# Fitting a helical minibinder to RecX

This site on the regulatory protein RecX from Rhodospirillales posed a mixed chemical problem. Its exposed hydrophobic side chains lay among arginines and lysines, so a binder had to cover greasy surface without leaving the neighboring charges short of partners or water. All structures and binding effects here were predicted by a model, and experiments might show otherwise.

Target sequence: MKQPRKASPKSLENAAIHYLERFSTSKANLKRVLMNRVARSVSAHDTDPHEGLAWIEALLDKLEGLGYLNDAAYAEIKAESMNRRGKPSNQVRWALRMKGVDQDTTEAAMTKLSDELEGDADRAAALAFARKKRLGPYRPEDQREAHRAKDIQTLARAGFGWDLAREIVGSGLEL

Starting 63-residue binder: SVKDKFINILGDAWFLSFETEDILKKGKLSDDDKERLKHLKVLAKQLYKTYKKTVKEYKRENQ

Predicted structure:
């Protein structure tokens, strides 16, 4: 096993930059990641946790001021990704809020996503989900009516509204 | 390792405490602040669950 590197302003900056090169993230989540790194250093090297926190706060301010941290950009990327994977909008909102993105920034990202999806992000997500699971119009035509109720229930369990679920399952594919 | 998992749990507990303190320092809490506190409560419950799972893992490895 490798010994954790002793935390310092430089080592935390390097870790933060390396993390940001690999992941889009919120300010709050990067704070958590850096605090975990300091905690390892407290355990392994008797690092002063008060000093560690001060270094993290200064670094986060620096990275935000340079544009490397941007909760609005993170929210837009995350919302689009989750929507494409067939996640309903309320699940996307919850995920963003759990990462510490504030309400106004979360709603701005959801509005932008909806605008990009002809005003209906949930419909786009439900279609993506139904396509992946071969539900409703994505079944062979002769099987659709037999599975109608079950497919509606599957969409509802995934978190889509019942009216939308009925719409998706009863919709025809584009001709 | 189990030791690394306990250190991560302590780091997450420290994070939750710090985030909560930052909100409560404000003299007046917005609706957004109150909602953030509810999410931090959810995270704290999840962390306790992770702790209990890690304790069971530790006991199994040391029997």
């Amino acid at each position: 096993m490798k010994q954790p590197r002793k935390a310092s302003p430089k080592s935390l900056e390097n870790a933060a930059i390396h993390y940001l090169e690999r992941f889009s993230t919120s300010k709050a989540n990067l704070k958590r990641v850096l605090m975990n790194r300091v905690a390892r250093s407290v355990s392994a090297h008797d690092t002063d946790p008060h000093e560690g926190l001060a270094w993290i706060e200064a670094l986060l301010d620096k990275l935000e001021g340079l544009g490397y941290l941007n909760d609005a950009a993170y929210a837009e990327i995350k919302a689009e990704s989750m929507n494409r994977r067939g996640k309903p909008s309320n699940q996307v909102r919850w995920a963003l809020r759990m990462k510490g993105v504030d309400q106004d920034t979360t709603e701005a990202a959801m509005t932008k996503l909806s605008d990009e999806l002809e005003g209906d992000a949930d419909r786009a997500a439900a279609l993506a989900f139904a396509r992946k699971k071969r539900l409703g119009p994505y079944r062979p035509e002769d099987q659709r009516e037999a599975h109608r109720a079950k497919d509606i229930q599957t969409l509802a369990r995934a978190g889509f509204g019942w009216d939308l679920a009925r719409e998706i399952v009863g919709s025809g594919l584009e001709l | 390792s189990v030791k690394d998992k306990f250190i991560n749990i302590l780091g997450d507990a420290w994070f939750l405490s710090f985030e909560t303190e930052d909100i409560l320092k404000k003299g007046k809490l917005s609706d957004d602040d109150k909602e953030r506190l509810k999410h931090l409560k959810v995270l704290a419950k999840q962390l306790y669950k992770t702790y209990k799972k890690t304790v069971k893992e530790y006991k199994r490895e040391n029997q």

In the starting complex, helix 1 of the binder laid W14, F15 and F18 around target M35, while binder D12 and E19 paired with target R32 and K31. On helix 2, binder H39, V42 and L43 covered the target's W94/M98 patch, and binder D32 and E35 paired with target R97. Each step mutated the binder that was then the running best and was compared with it.

## Step 1: D12->L, D32->E, R36->K

With D12->L, D32->E and R36->K, predicted affinity fell sharply. No reliable pose emerged, so the new contacts could not be read. Leucine could not have reproduced binder D12's salt bridge to target R32 or hydrogen bond to target N36, a plausible cost, but the two conservative helix 2 mutations may also have contributed. The starting design remained the running best.

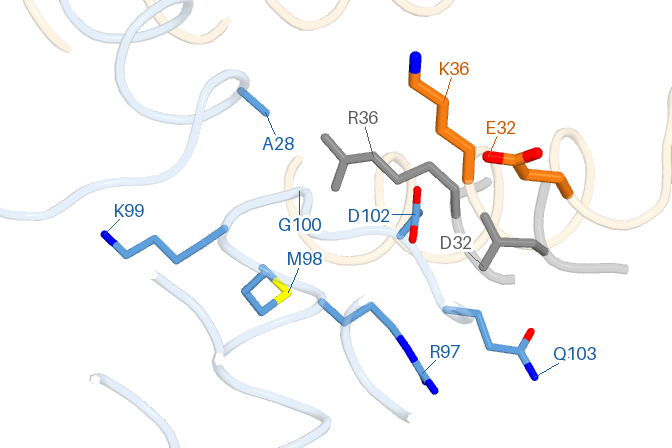
D32->E and R36->K near target R97, G100 and D102, with old side chains gray, new ones orange and target residues blue. In every panel, a dashed line is a polar contact in that particular model; the discussion ignores those that don't recur across predictions.

## Step 2: V2->T, H39->I, L43->M

The combination of V2->T, H39->I and L43->M increased predicted affinity. Binder I39 packed against target W94, R97 and M98, as the histidine had, and binder M43 still met target M98. Position 2 made no lasting contact either way, while binder D4 gained a salt bridge to target R40. Isoleucine may have suited the largely nonpolar patch better than histidine, although this step could not apportion credit. All three mutations were carried forward.

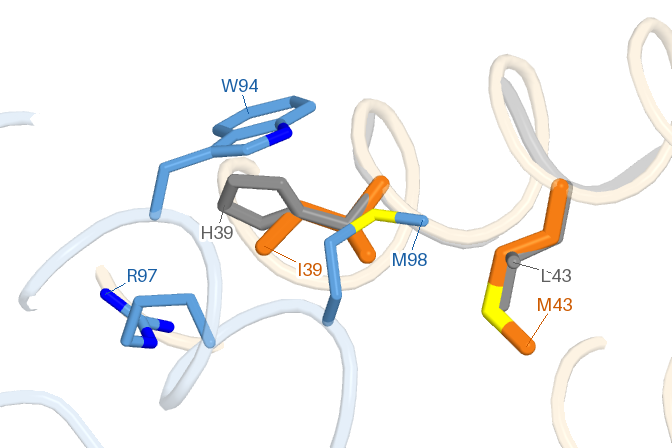
H39->I and L43->M beside target W94, R97 and M98.

## Step 3: D4->W, D32->Q, R36->Q

Combining D4->W, D32->Q and R36->Q gave a much poorer predicted binder. Binder W4 packed on target M1, P4 and R40 but gave up the salt bridge to R40. Binder Q32 lost the aspartate's bridge to target R97 and its contacts with target D102 and Q103, while position 36 stayed marginal. The added packing apparently did not offset the lost polar interactions.

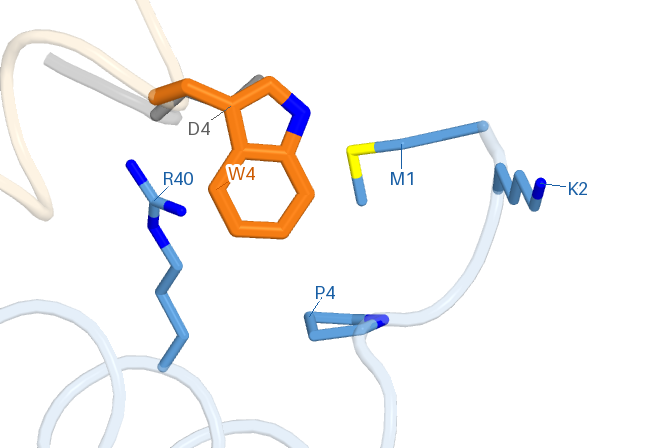
D4->W near target M1, P4 and R40.

## Step 4: D4->Y, N8->D, D12->R

Predicted affinity decreased steeply with D4->Y, N8->D and D12->R. Binder Y4 packed on target M1 and P4, and the salt bridge to target R40 passed to binder D8, replacing the asparagine's hydrogen bond. Binder R12 lost the bridge to target R32, retaining only a backbone hydrogen bond with target N36. Bringing one arginine toward another was a likely liability, though not isolated here.

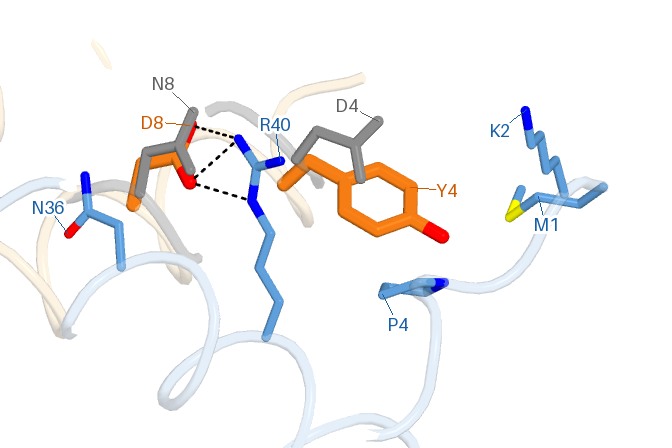
D4->Y and N8->D near target M1, P4, N36 and R40.

## Step 5: D4->K, D12->E, E35->D

The variant carrying D4->K, D12->E and E35->D was expected to be a weaker binder. Binder K4 no longer engaged target R40, yet binder E12 preserved the bonds to target R32 and N36, and binder D35 formed a salt bridge with target R97. Elsewhere, helix 1's packing shifted and binder M43 lost its packing on target M98. These mixed changes pointed to no single cause.

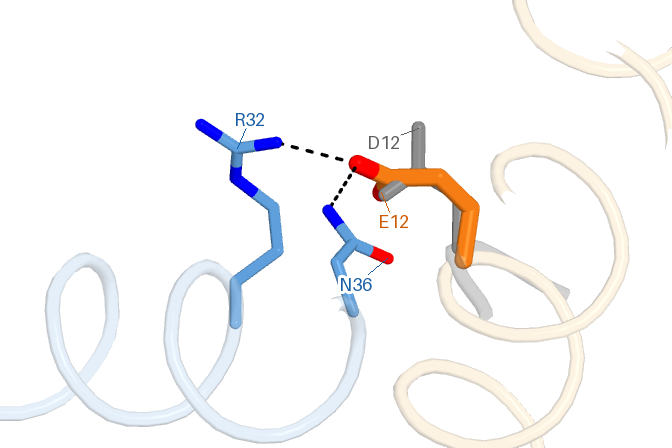
D12->E beside target R32 and N36.

## Step 6: W14->L

On its own, W14->L was predicted to improve binding. The tryptophan had touched target M35, V38, P49 and L53, whereas leucine kept only M35 and P49. However, binder I7 now packed on target A39 and S43, and binder L10 on target A39, even as binder D4 let go of target R40. The smaller side chain probably allowed helix 1 to settle more snugly along the target helix. This became the running best.

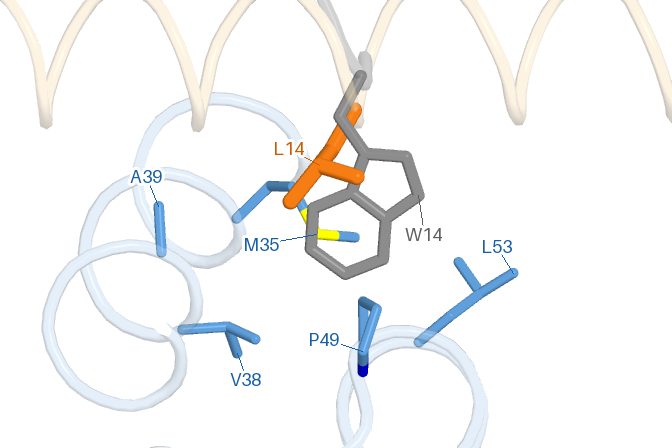
W14->L among target M35, V38, P49 and L53.

## Step 7: D12->F, L14->Y, E35->L

Together, D12->F, L14->Y and E35->L lowered predicted affinity greatly. Binder F12 packed on target R32 but could form neither the salt bridge nor the hydrogen bond to target N36. Binder Y14 added contact with target A39, and binder L35 lay against target R97 as the glutamate had. Binder I7 lost target S43, and binder D22 its bridge to target K31. Both the missing polar groups and the renewed bulk at position 14 may have mattered.

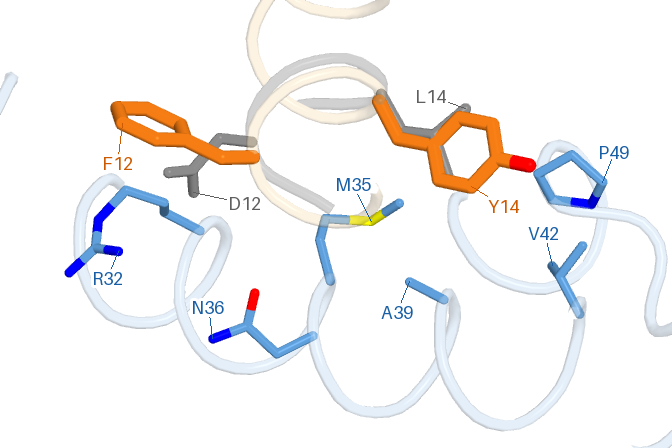
L14->Y and D12->F near target R32, M35, N36 and P49.

## Step 8: G11->W, E35->N, R36->Q

G11->W, E35->N and R36->Q were predicted to impair binding severely. The complex had no dependable pose. Binder G11 had just grazed target M35, N36 and A39, suggesting a close approach with little room for an indole ring, although the helix 2 mutations beside target R97 could not be cleared of blame.

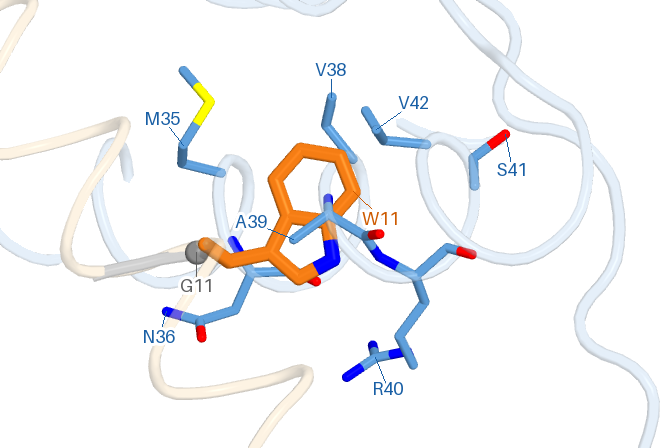
G11->W laid onto the earlier design's pose, near target M35, N36 and A39.

## Step 9: R60->K

R60->K left predicted affinity essentially unchanged. Neither side chain, near the binder's C terminus, made lasting contact with the target. Binder D4 regained its salt bridge to target R40 without evident benefit, and the mutation was not kept.

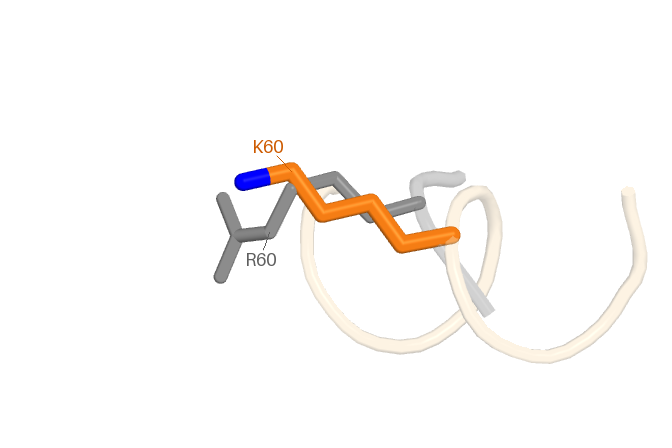
R60->K, with no target residue near enough to be drawn.

## Step 10: V42->T

With V42->T, predicted affinity held about level. Threonine has nearly the shape of valine and packed on the same target residues, W94 and M98, which may explain why its hydroxyl was tolerated. The bridge from binder D4 to target R40 appeared again. Valine stayed in the running best.

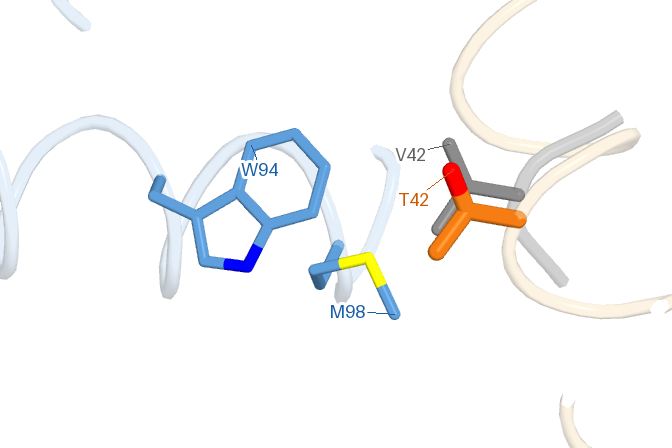
V42->T against target W94 and M98.

## Step 11: R36->W

R36->W made neither a better nor a poorer predicted binder. The arginine had only skimmed the target, while tryptophan packed on target A28 and G100. Binder N8 gained packing on target N36, but binder I7 lost target S43. Extra contact at this margin seemed to be worth little, and the mutation was dropped.

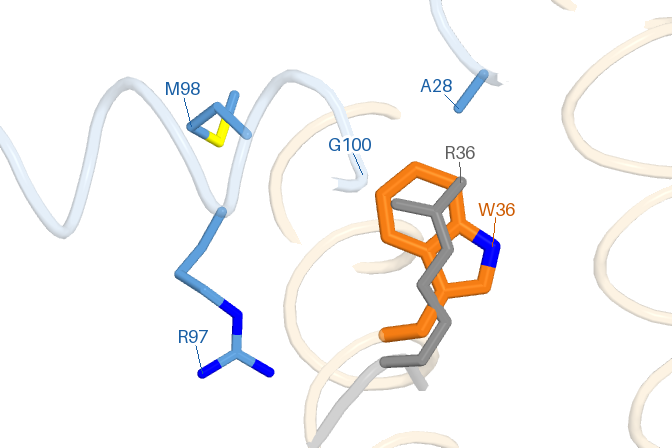
R36->W near target A28, R97 and G100.

## Step 12: N8->S, E35->D, R36->M

A large fall in predicted affinity followed N8->S, E35->D and R36->M. Binder positions 8 and 36 touched the target only lightly before and after, while the shorter D35 scarcely reached target R97, on which the glutamate had packed. Binder D12 also lost its hydrogen bond to target N36, and binder V42 its packing on target M98. Both helices seemed to have loosened, for reasons no single mutation clearly explained.

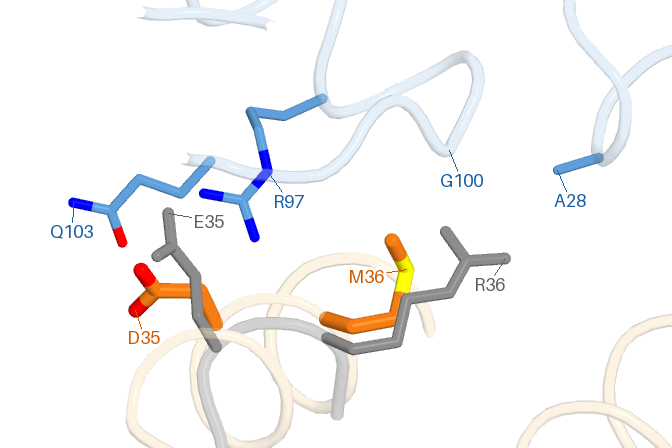
R36->M and E35->D near target A28, R97 and G100.

## Step 13: L10->F

L10->F had no appreciable effect on predicted affinity. The ring kept the leucine's contact with target A39 and reached target V42, but binder I7 slipped off target S43. Gain and loss may have canceled, and leucine was retained.

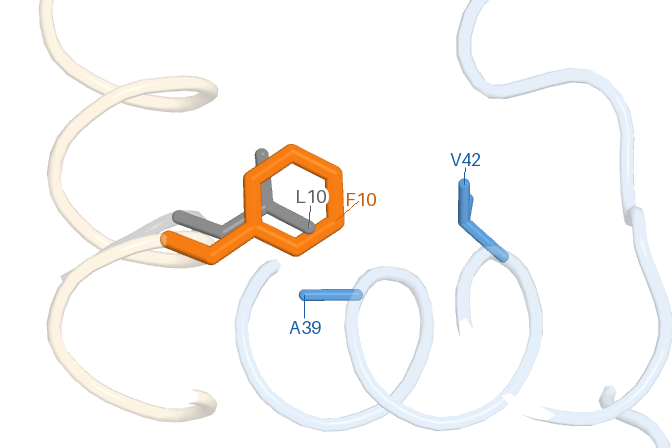
L10->F beside target A39 and V42.

## Step 14: M43->L

The reversion M43->L was expected to bind about as well as the running best. Leucine packed on target M98, which the methionine by then only brushed. Methionine stayed, but the result suggested that it had contributed little in step 2, making H39->I the likelier, still unisolated, source of that gain.

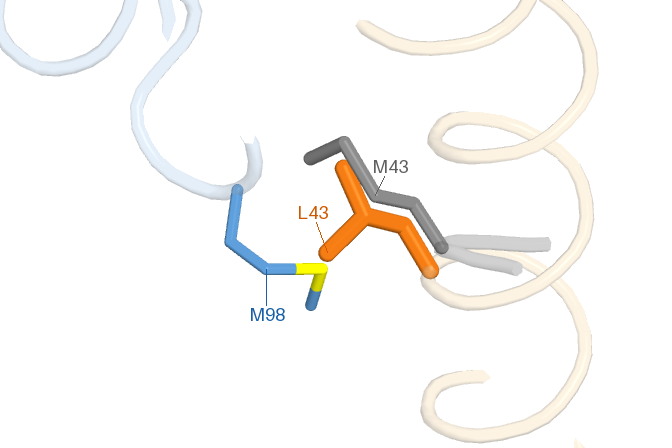
M43->L next to target M98.

## Step 15: L10->D

Predicted affinity neither rose nor fell appreciably with L10->D. Aspartate hardly touched target A39, where leucine had packed. Binder I7 lost target S43, and binder D12 gained packing on target R32. Since it accepted both a ring and a charge, position 10 probably lay at the solvent-exposed rim. The running best was unchanged.

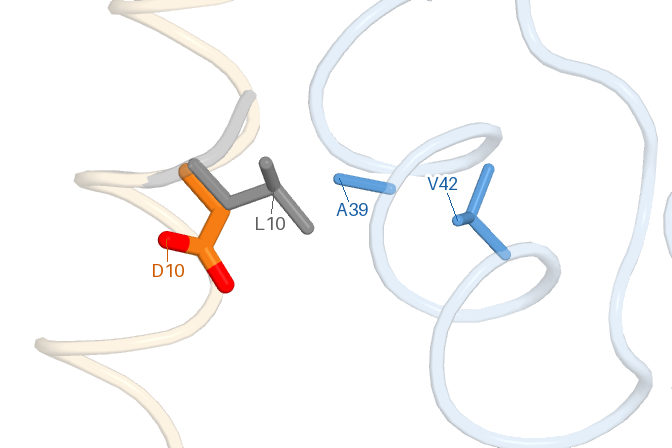
L10->D near target A39 and V42.

## Step 16: L10->F, D12->E, D32->W

The trio L10->F, D12->E and D32->W left predicted binding much as it was. Binder F10 again reached target V42, binder E12 kept the bonds to target R32 and N36, and binder I7 lost target A39. Binder W32 traded the salt bridge with target R97 for packing on the target's G100, V101 and D102. That bridge thus appeared replaceable, at least in this combination. None of the mutations was adopted.

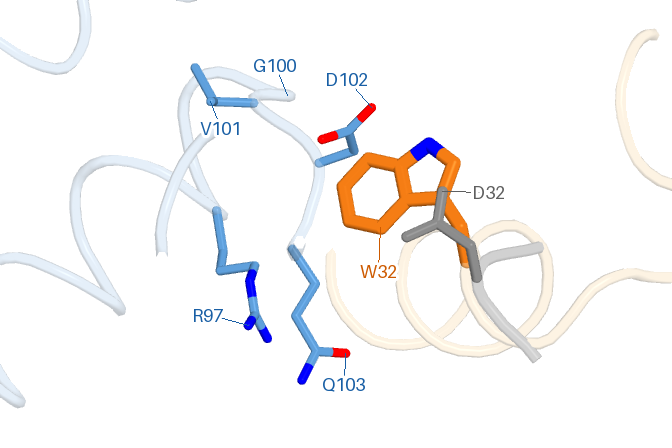
D32->W near target R97, G100, V101 and D102.

## Step 17: F6->L, D12->Q, I39->V

F6->L, D12->Q and I39->V yielded a comparable predicted binder. Binder position 6 stayed out of the interface, and binder V39 covered target W94, R97 and M98 as isoleucine had. Binder Q12 lacked the salt bridge but hydrogen-bonded to target R32 and N36, suggesting that a neutral amide could stand in for the carboxylate. The running best stood.

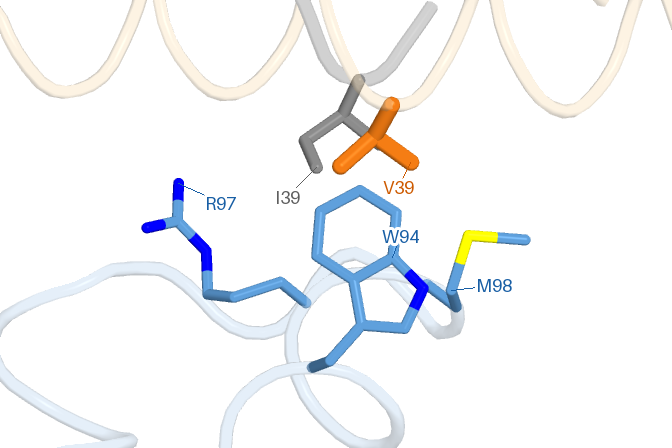
I39->V against target W94, R97 and M98.

## Step 18: G11->L

G11->L alone caused predicted affinity to fall steeply. No credible pose remained. The glycine had faced target M35, N36 and A39, and leucine most likely prevented the helices from approaching each other. The same crowding could account for step 8.

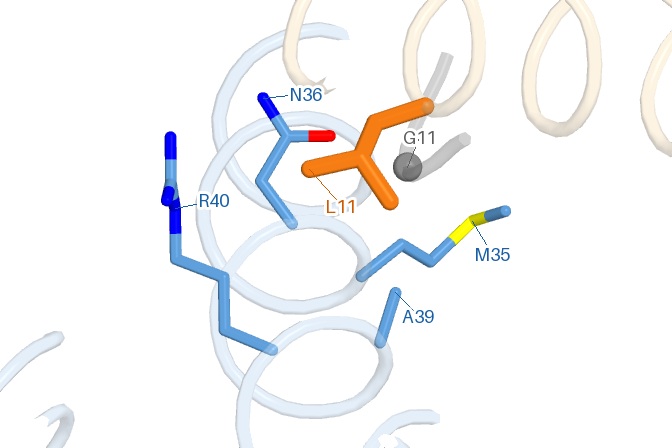
G11->L near target M35, N36, A39 and R40.

## Step 19: D12->R

With only D12->R, the design was expected to be a weaker binder. The salt bridge to target R32 and hydrogen bond to target N36 vanished, and the arginine found no stable partner, probably because target R32 repelled it. The decrease was smaller than in step 4, hinting that the accompanying mutations had added to that loss.

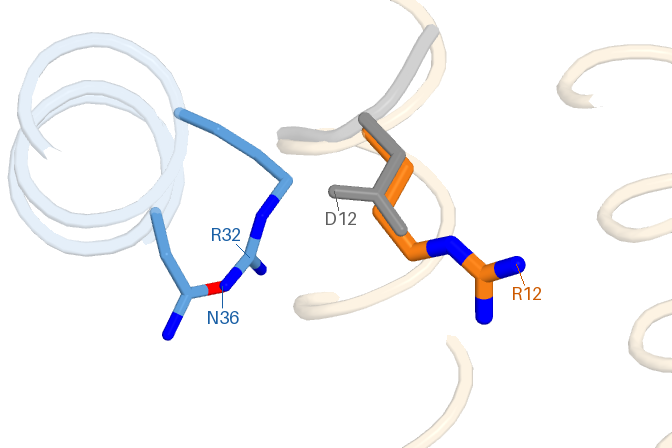
D12->R near target R32 and N36.

## The resulting design

The best design overall came from step 6 and carried V2->T, W14->L, H39->I and L43->M. It was a better predicted binder than the start, with a confidently modelled interface.

Final sequence: STKDKFINILGDALFLSFETEDILKKGKLSDDDKERLKILKVMAKQLYKTYKKTVKEYKRENQ

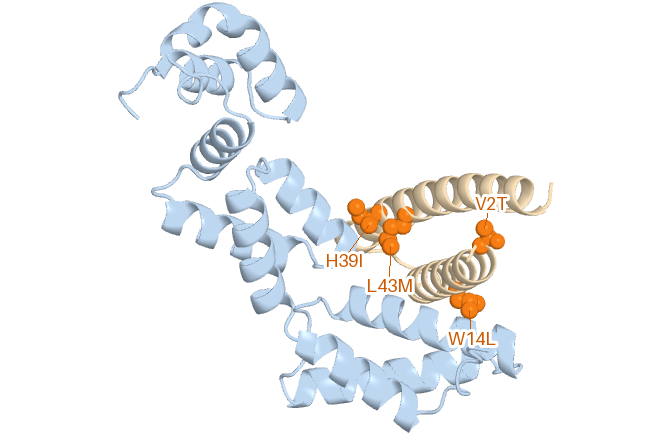
The whole final complex, with the target pale blue, the binder pale orange and side chains that differ from the start as orange spheres.

## What this target wants from a binder

On the binder's helix 1, the predictions favored a close fit: glycine at 11, and leucine over tryptophan at 14, with I7 resting on target A39, R40 and S43. Position 12 appeared to need a hydrogen-bonding partner for target R32 and N36, whether aspartate, glutamate or glutamine. Binder F15 and F18 flanked target M35, and binder E19 and D22 paired with target K31, though none of these was varied.

On helix 2, the predictions favored compact, branched side chains over target W94 and M98: isoleucine or valine at binder position 39, and valine or threonine at 42. Beside target R97, binder position 32 accepted aspartate or, in one combination, tryptophan. Binder E35 looked worth keeping, since every variant replacing it fared worse, although always alongside other mutations.

The predictions argued against bulk at binder position 11, arginine at 12 and, less certainly, hydrophobic residues at 12. Larger side chains at binder positions 10 and 36 added contacts without increasing predicted affinity.